The target is a KTSC domain-containing protein from Bacteroidales: MGVGMGFIQVYNSNLKHVATKDRKEVFTSPYANLRGNSPVVGYEIEATRITVWFKGGKPYSYSYNKAGRENVEEMKRLAKNGAGLSAYITRNVRFLYD

The starting antibody Fv, numbered sequentially along each chain (VH and VL), is: VH: QVQLQESGPGLVKPSETLSLTCTVSGFSDGPITDHWVRQAPGKGLEWLGVILSGGDTDYNTPFTSRLTISVDTSKNQFSLKLSSVTAADTAVYYCARIIFPSEHHWGQGTLVTVSS VL: EIVLTQSPDFQSVTPKEKVTITCRASQSILNVLHWYQQKPDQSPKLLIKHASTLESGIPSRFSGSGSGTDFTLTINSLEAEDAATYYCQQVFREPLTFGQGTKLEIK

All structures and binding effects here, however plausible, are computed rather than measured.

## VH D56->Q

VH D56, in CDR-H2, forms salt bridges with target R35 and R91. With glutamine there, the mutant scores far below the starting design. It has no reliable pose, but a neutral amide cannot form salt bridges, so the lost charge is the likely cause.

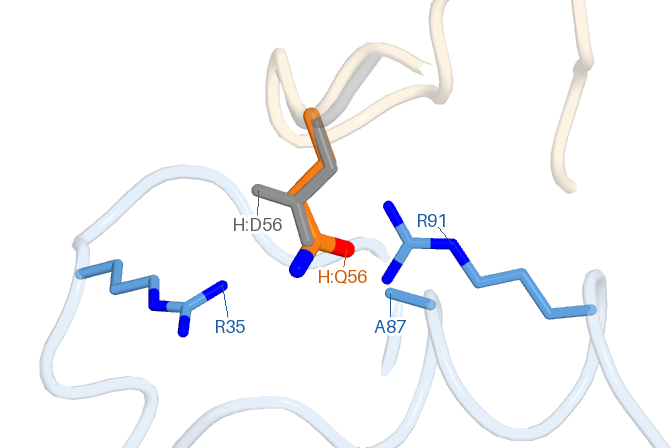
VH D56->Q laid onto the earlier design's pose, with the old side chain gray, the new one orange and target R35, A87 and R91 blue. Dashes in these pictures mark polar contacts in a single prediction; the description keeps to bonds found in a majority of the models.

## VL F92->Y

Tyrosine adds a hydroxyl to VL F92, a CDR-L3 residue that only grazes target R91. The predicted effect is strongly negative. The complex becomes uncertain, and so marginal a contact does not explain why.

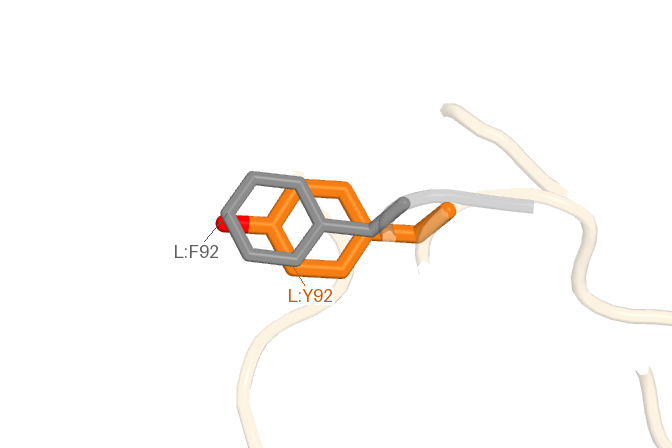
VL F92->Y, with no target residue near enough to draw.

## VH P31->I

In CDR-H1, VH P31 rests against target P39 and F54. Isoleucine makes a poorer predicted binder. Its contacts cannot be assigned with confidence; a side chain that branches next to the backbone may fit this hydrophobic patch awkwardly.

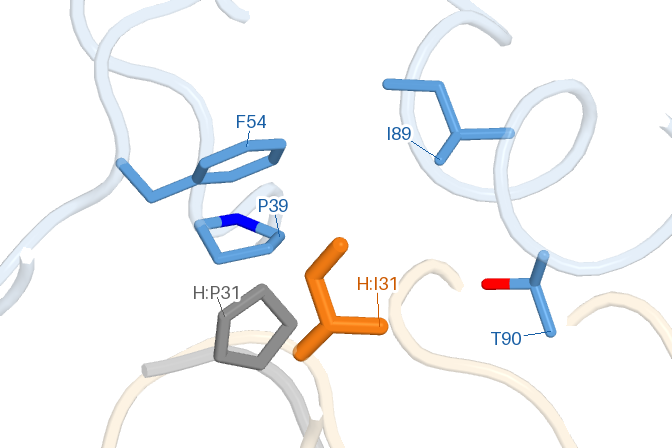
VH P31->I beside target P39, F54, I89 and T90.

## VH S53->A

Alanine removes the hydroxyl of VH S53, which touches target P39 from CDR-H2. This mutant scores well below the starting design. No dependable pose emerges. The hydroxyl might help shape the binder's loop, though the contacts do not show this.

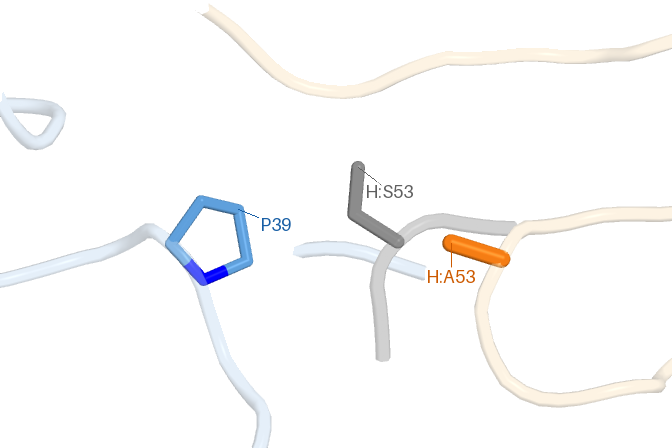
VH S53->A next to target P39.

## VH D58->W

VH D58, also in CDR-H2, makes a salt bridge with target R91. Tryptophan gives a much poorer predicted binder. Its placement is unresolved, and either the missing charge or the added bulk could be responsible.

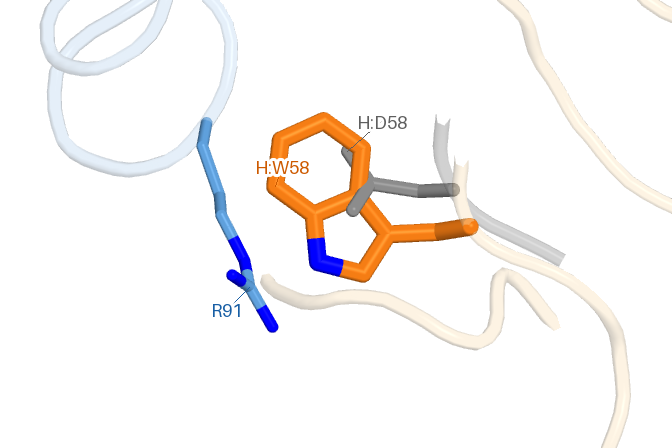
VH D58->W with target R91.

## VL E94->R

From CDR-L3, VL E94 forms another salt bridge with target R91. Reversing its charge has a large negative predicted effect. The pose is unreliable, plausibly because the new arginine repels the target's.

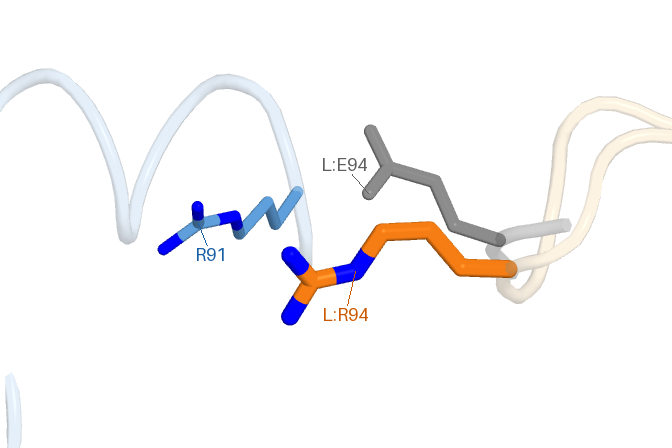
VL E94->R laid onto the earlier design's pose, near target R91.

## VH D56->W

Tryptophan now replaces the aspartate that pairs with target R35 and R91. The mutant scores far below the starting design and has no convincing pose. Since an amide and an aromatic ring both fare badly, this position probably needs its negative charge.

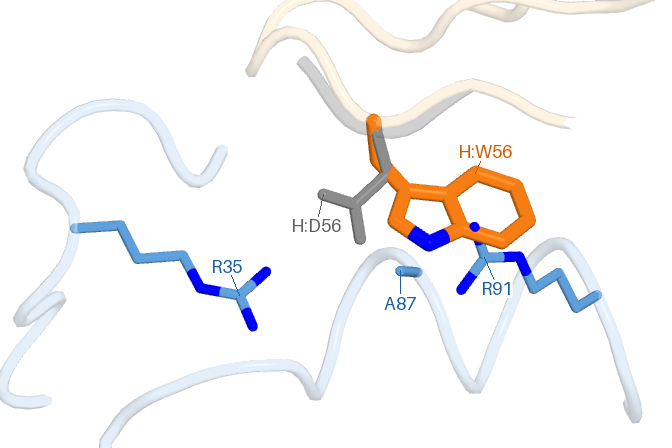
VH D56->W laid onto the earlier design's pose, with target R35, A87 and R91.

## VL V91->D

VL V91, in CDR-L3, lies against target F95. With aspartate, the predicted effect is positive. The new residue forms a salt bridge and a backbone hydrogen bond with target R94, which likely outweigh the loss of packing here and between VH T33 and target T90. This mutant becomes the working design.

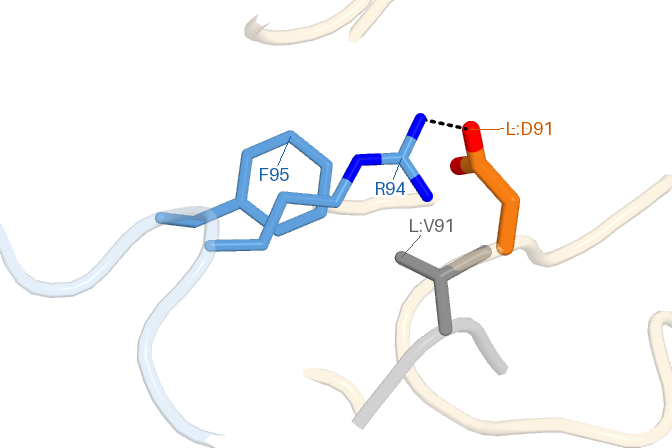
VL V91->D beside target R94 and F95.

## VH S102->G

Glycine strips the side chain from VH S102, a CDR-H3 residue touching target F95. The mutant scores below the working design. Glycine holds no stable contact, VH F100 trades target F54 and I89 for Y97, and VH P101 loses a backbone hydrogen bond to target R94. Extra flexibility may let the loop shift.

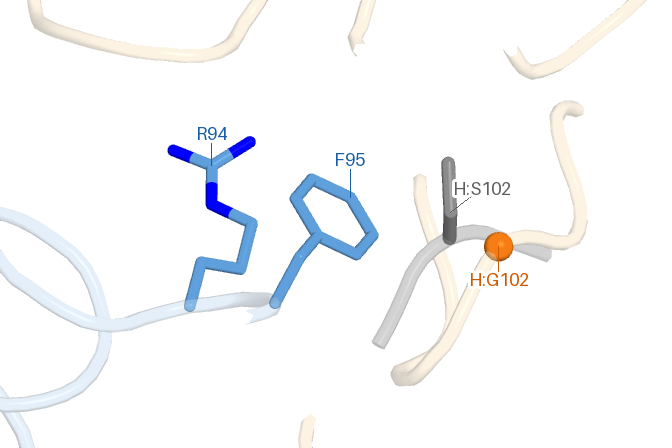
VH S102->G near target R94 and F95.

## VL D91->L

Leucine replaces the aspartate that holds target R94 by a salt bridge and a backbone hydrogen bond. The result is a far poorer predicted binder, with no trustworthy pose. Leucine cannot pair with the charge, and its shape presumably offers too little packing in exchange.

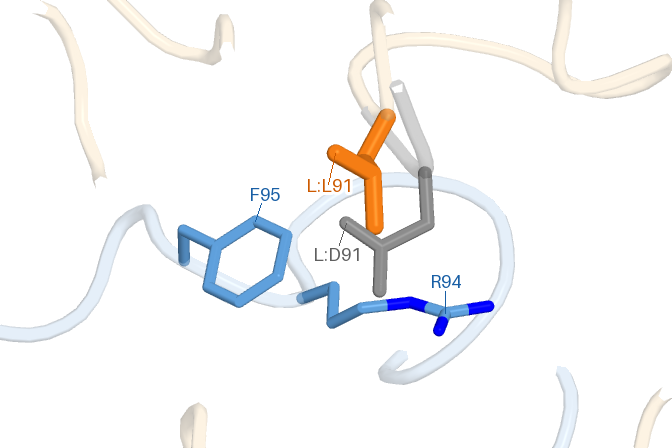
VL D91->L with target R94 and F95.

## VH P31->M

Methionine takes the place of the proline contacting target P39 and F54. This mutant scores above the working design, and the substitution is kept. VH M31 retains those contacts and reaches target S86 and I89 on a helix, so an unbranched, flexible chain seems to fit where isoleucine does not.

Elsewhere, VH D29 gains contact with target K55, and VH F100 exchanges target I89 for Y97. VH P101 loses its hydrogen bond to target R94, and VH S102 leaves target F95.

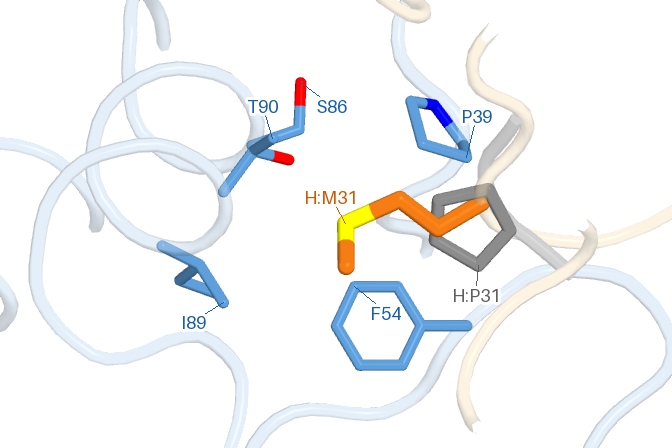
VH P31->M among target P39, F54, S86, I89 and T90.

## VH G54->V

VH G54, in CDR-H2, hydrogen-bonds through its backbone to target N37. With valine, the mutant scores about level with the working design and is not kept. Valine lies against target loop residues R35, N37 and S38, and the backbone bonding moves to R35. The gains and losses seem to cancel.

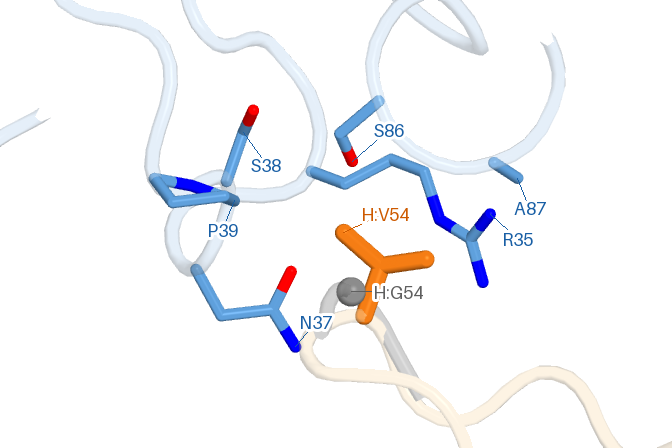
VH G54->V with target R35, N37, S38, P39, S86 and A87.

## VH D58->Q

Glutamine removes the charge with which VH D58 pairs with target R91. The predicted effect is negative. VH Q58 hardly reaches that arginine, VH D56 loses its own salt bridge to it, and VH G54 loses a hydrogen bond to target N37. Alongside the tryptophan result, this suggests that the charge itself matters.

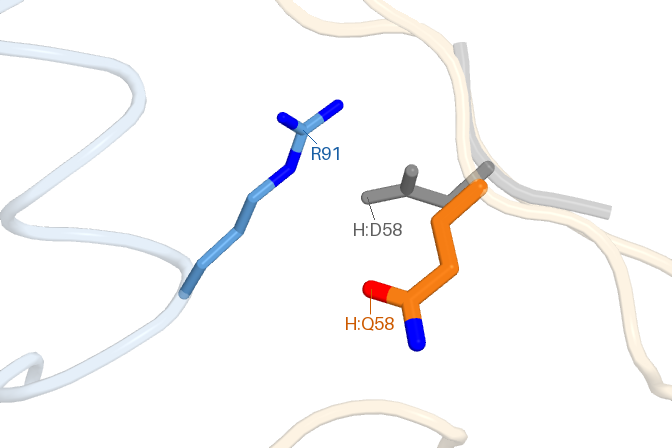
VH D58->Q beside target R91.

## VH G54->E

Glutamate replaces the glycine whose backbone bonds to target N37. The mutant is a better predicted binder and becomes the working design. Like valine, VH E54 contacts target R35, N37 and S38 and makes a backbone hydrogen bond to R35. It adds a salt bridge with target R35 and a hydrogen bond to target S86. These polar contacts probably account for the gain, even though VH D56 loses its salt bridge with target R91.

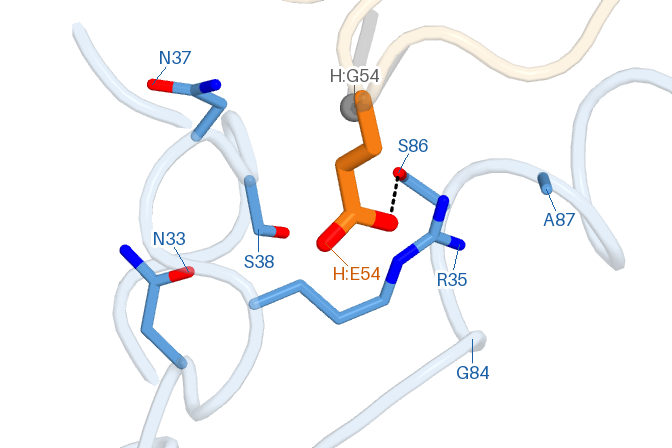
VH G54->E among target residues including R35, N37, S38 and S86.

## VH P101->G

In the working design, VH P101 of CDR-H3 only brushes target Y60 and F95. Glycine here has a strongly negative predicted effect. It still grazes target Y60, so direct contacts explain little. Proline's rigid ring may instead hold the loop, and neighbouring VH F100, in position.

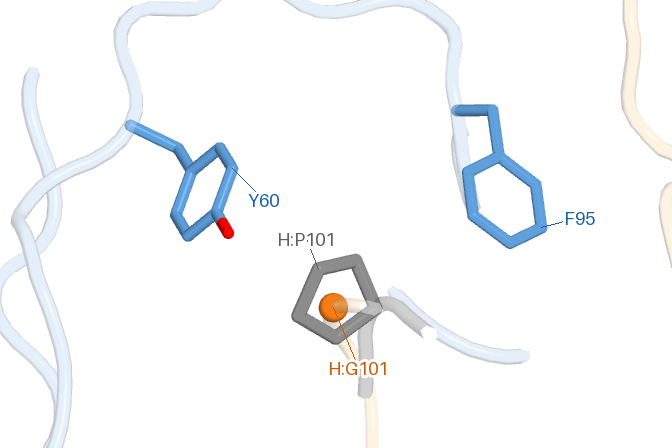
VH P101->G near target Y60 and F95.

## VL F92->Y in a new background

VL F92 now leans on target L96, and tyrosine again adds a hydroxyl. The predicted effect is roughly neutral, and phenylalanine stays. Tyrosine keeps the same contact, presumably through the shared ring. The contrast with its earlier result suggests that tolerance depends on the rest of the interface.

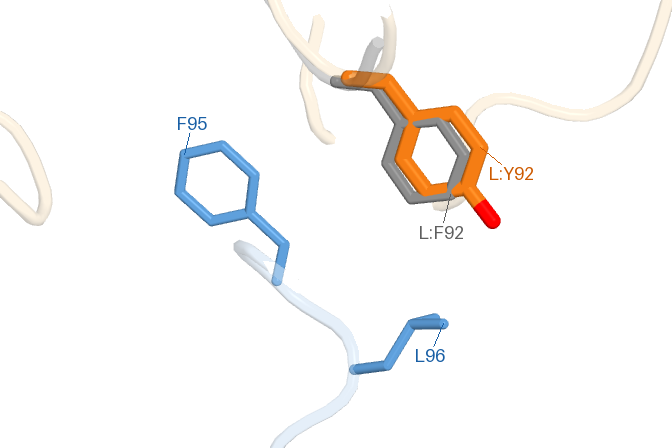
VL F92->Y beside target F95 and L96.

## VH T57->Q

VH T57 sits between the CDR-H2 aspartates and scarcely meets target R91. The glutamine mutant scores about the same as the working design and is not carried forward. Its contact is just as faint, so neither side chain seems to contribute much.

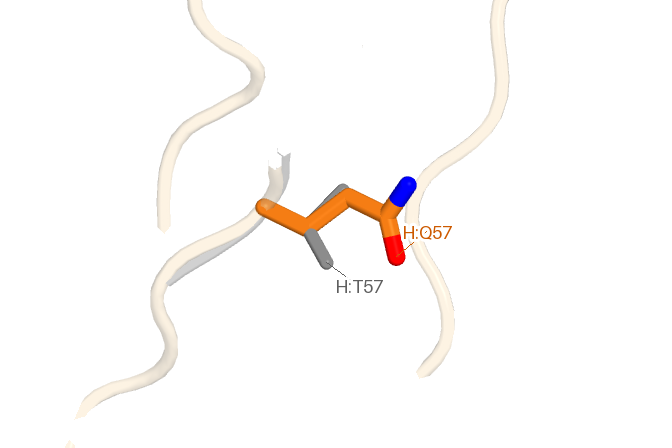
VH T57->Q, with no target residue close enough to show.

## VL D91->W

Tryptophan replaces the aspartate that forms a salt bridge with target R94. The mutant is a comparable predicted binder, and aspartate is retained. VL W91 lies against target T90 and R94 and makes a backbone hydrogen bond to R94. Its broad, flat ring may repay the lost charge with packing that valine and leucine cannot supply.

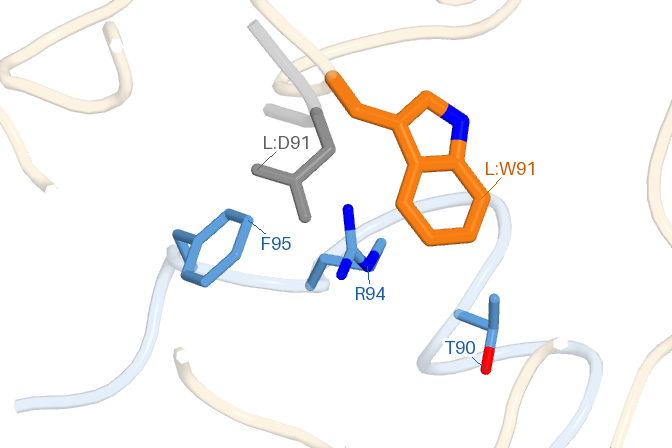
VL D91->W with target T90, R94 and F95.

## What the predictions favor

The best design in the series carries VL V91->D + VH P31->M + VH G54->E. It scores far above the starting design, and its interface is modelled with confidence.

Its sequence is: VH: QVQLQESGPGLVKPSETLSLTCTVSGFSDGMITDHWVRQAPGKGLEWLGVILSEGDTDYNTPFTSRLTISVDTSKNQFSLKLSSVTAADTAVYYCARIIFPSEHHWGQGTLVTVSS VL: EIVLTQSPDFQSVTPKEKVTITCRASQSILNVLHWYQQKPDQSPKLLIKHASTLESGIPSRFSGSGSGTDFTLTINSLEAEDAATYYCQQDFREPLTFGQGTKLEIK

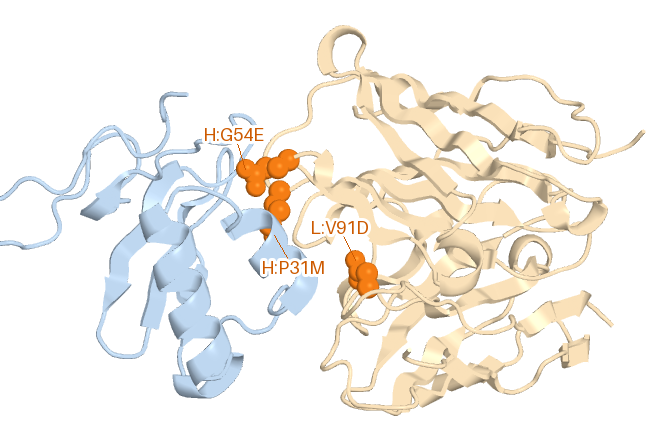
The whole final complex, with the target pale blue, the binder pale orange and side chains that differ from the start as orange spheres.

The predictions favor acidic side chains facing the target's arginines: VH E54 and VH D56 at R35, VH D58 at R91, and VL D91 at R94. Tryptophan does about as well at VL 91, whereas valine at VH 54 does not match glutamate.

They also favor hydrophobic packing around these charges. A long, unbranched side chain at VH 31 spans target P39, F54 and I89. The aromatic VH F100 meets target Y60, R94, F95 and Y97, while VL V32 and VL H50 cover target F95, although no mutant tests these binder positions. VL F92 supplies a ring against target L96.

The substitutions to avoid are those that neutralize VH D56 or VH D58, put a positive charge at VL 94, or place isoleucine at VH 31 or leucine at VL 91. The predictions also disfavor alanine at VH S53 and glycine at VH P101 or VH S102, residues that make little direct contact but may keep their loops in shape.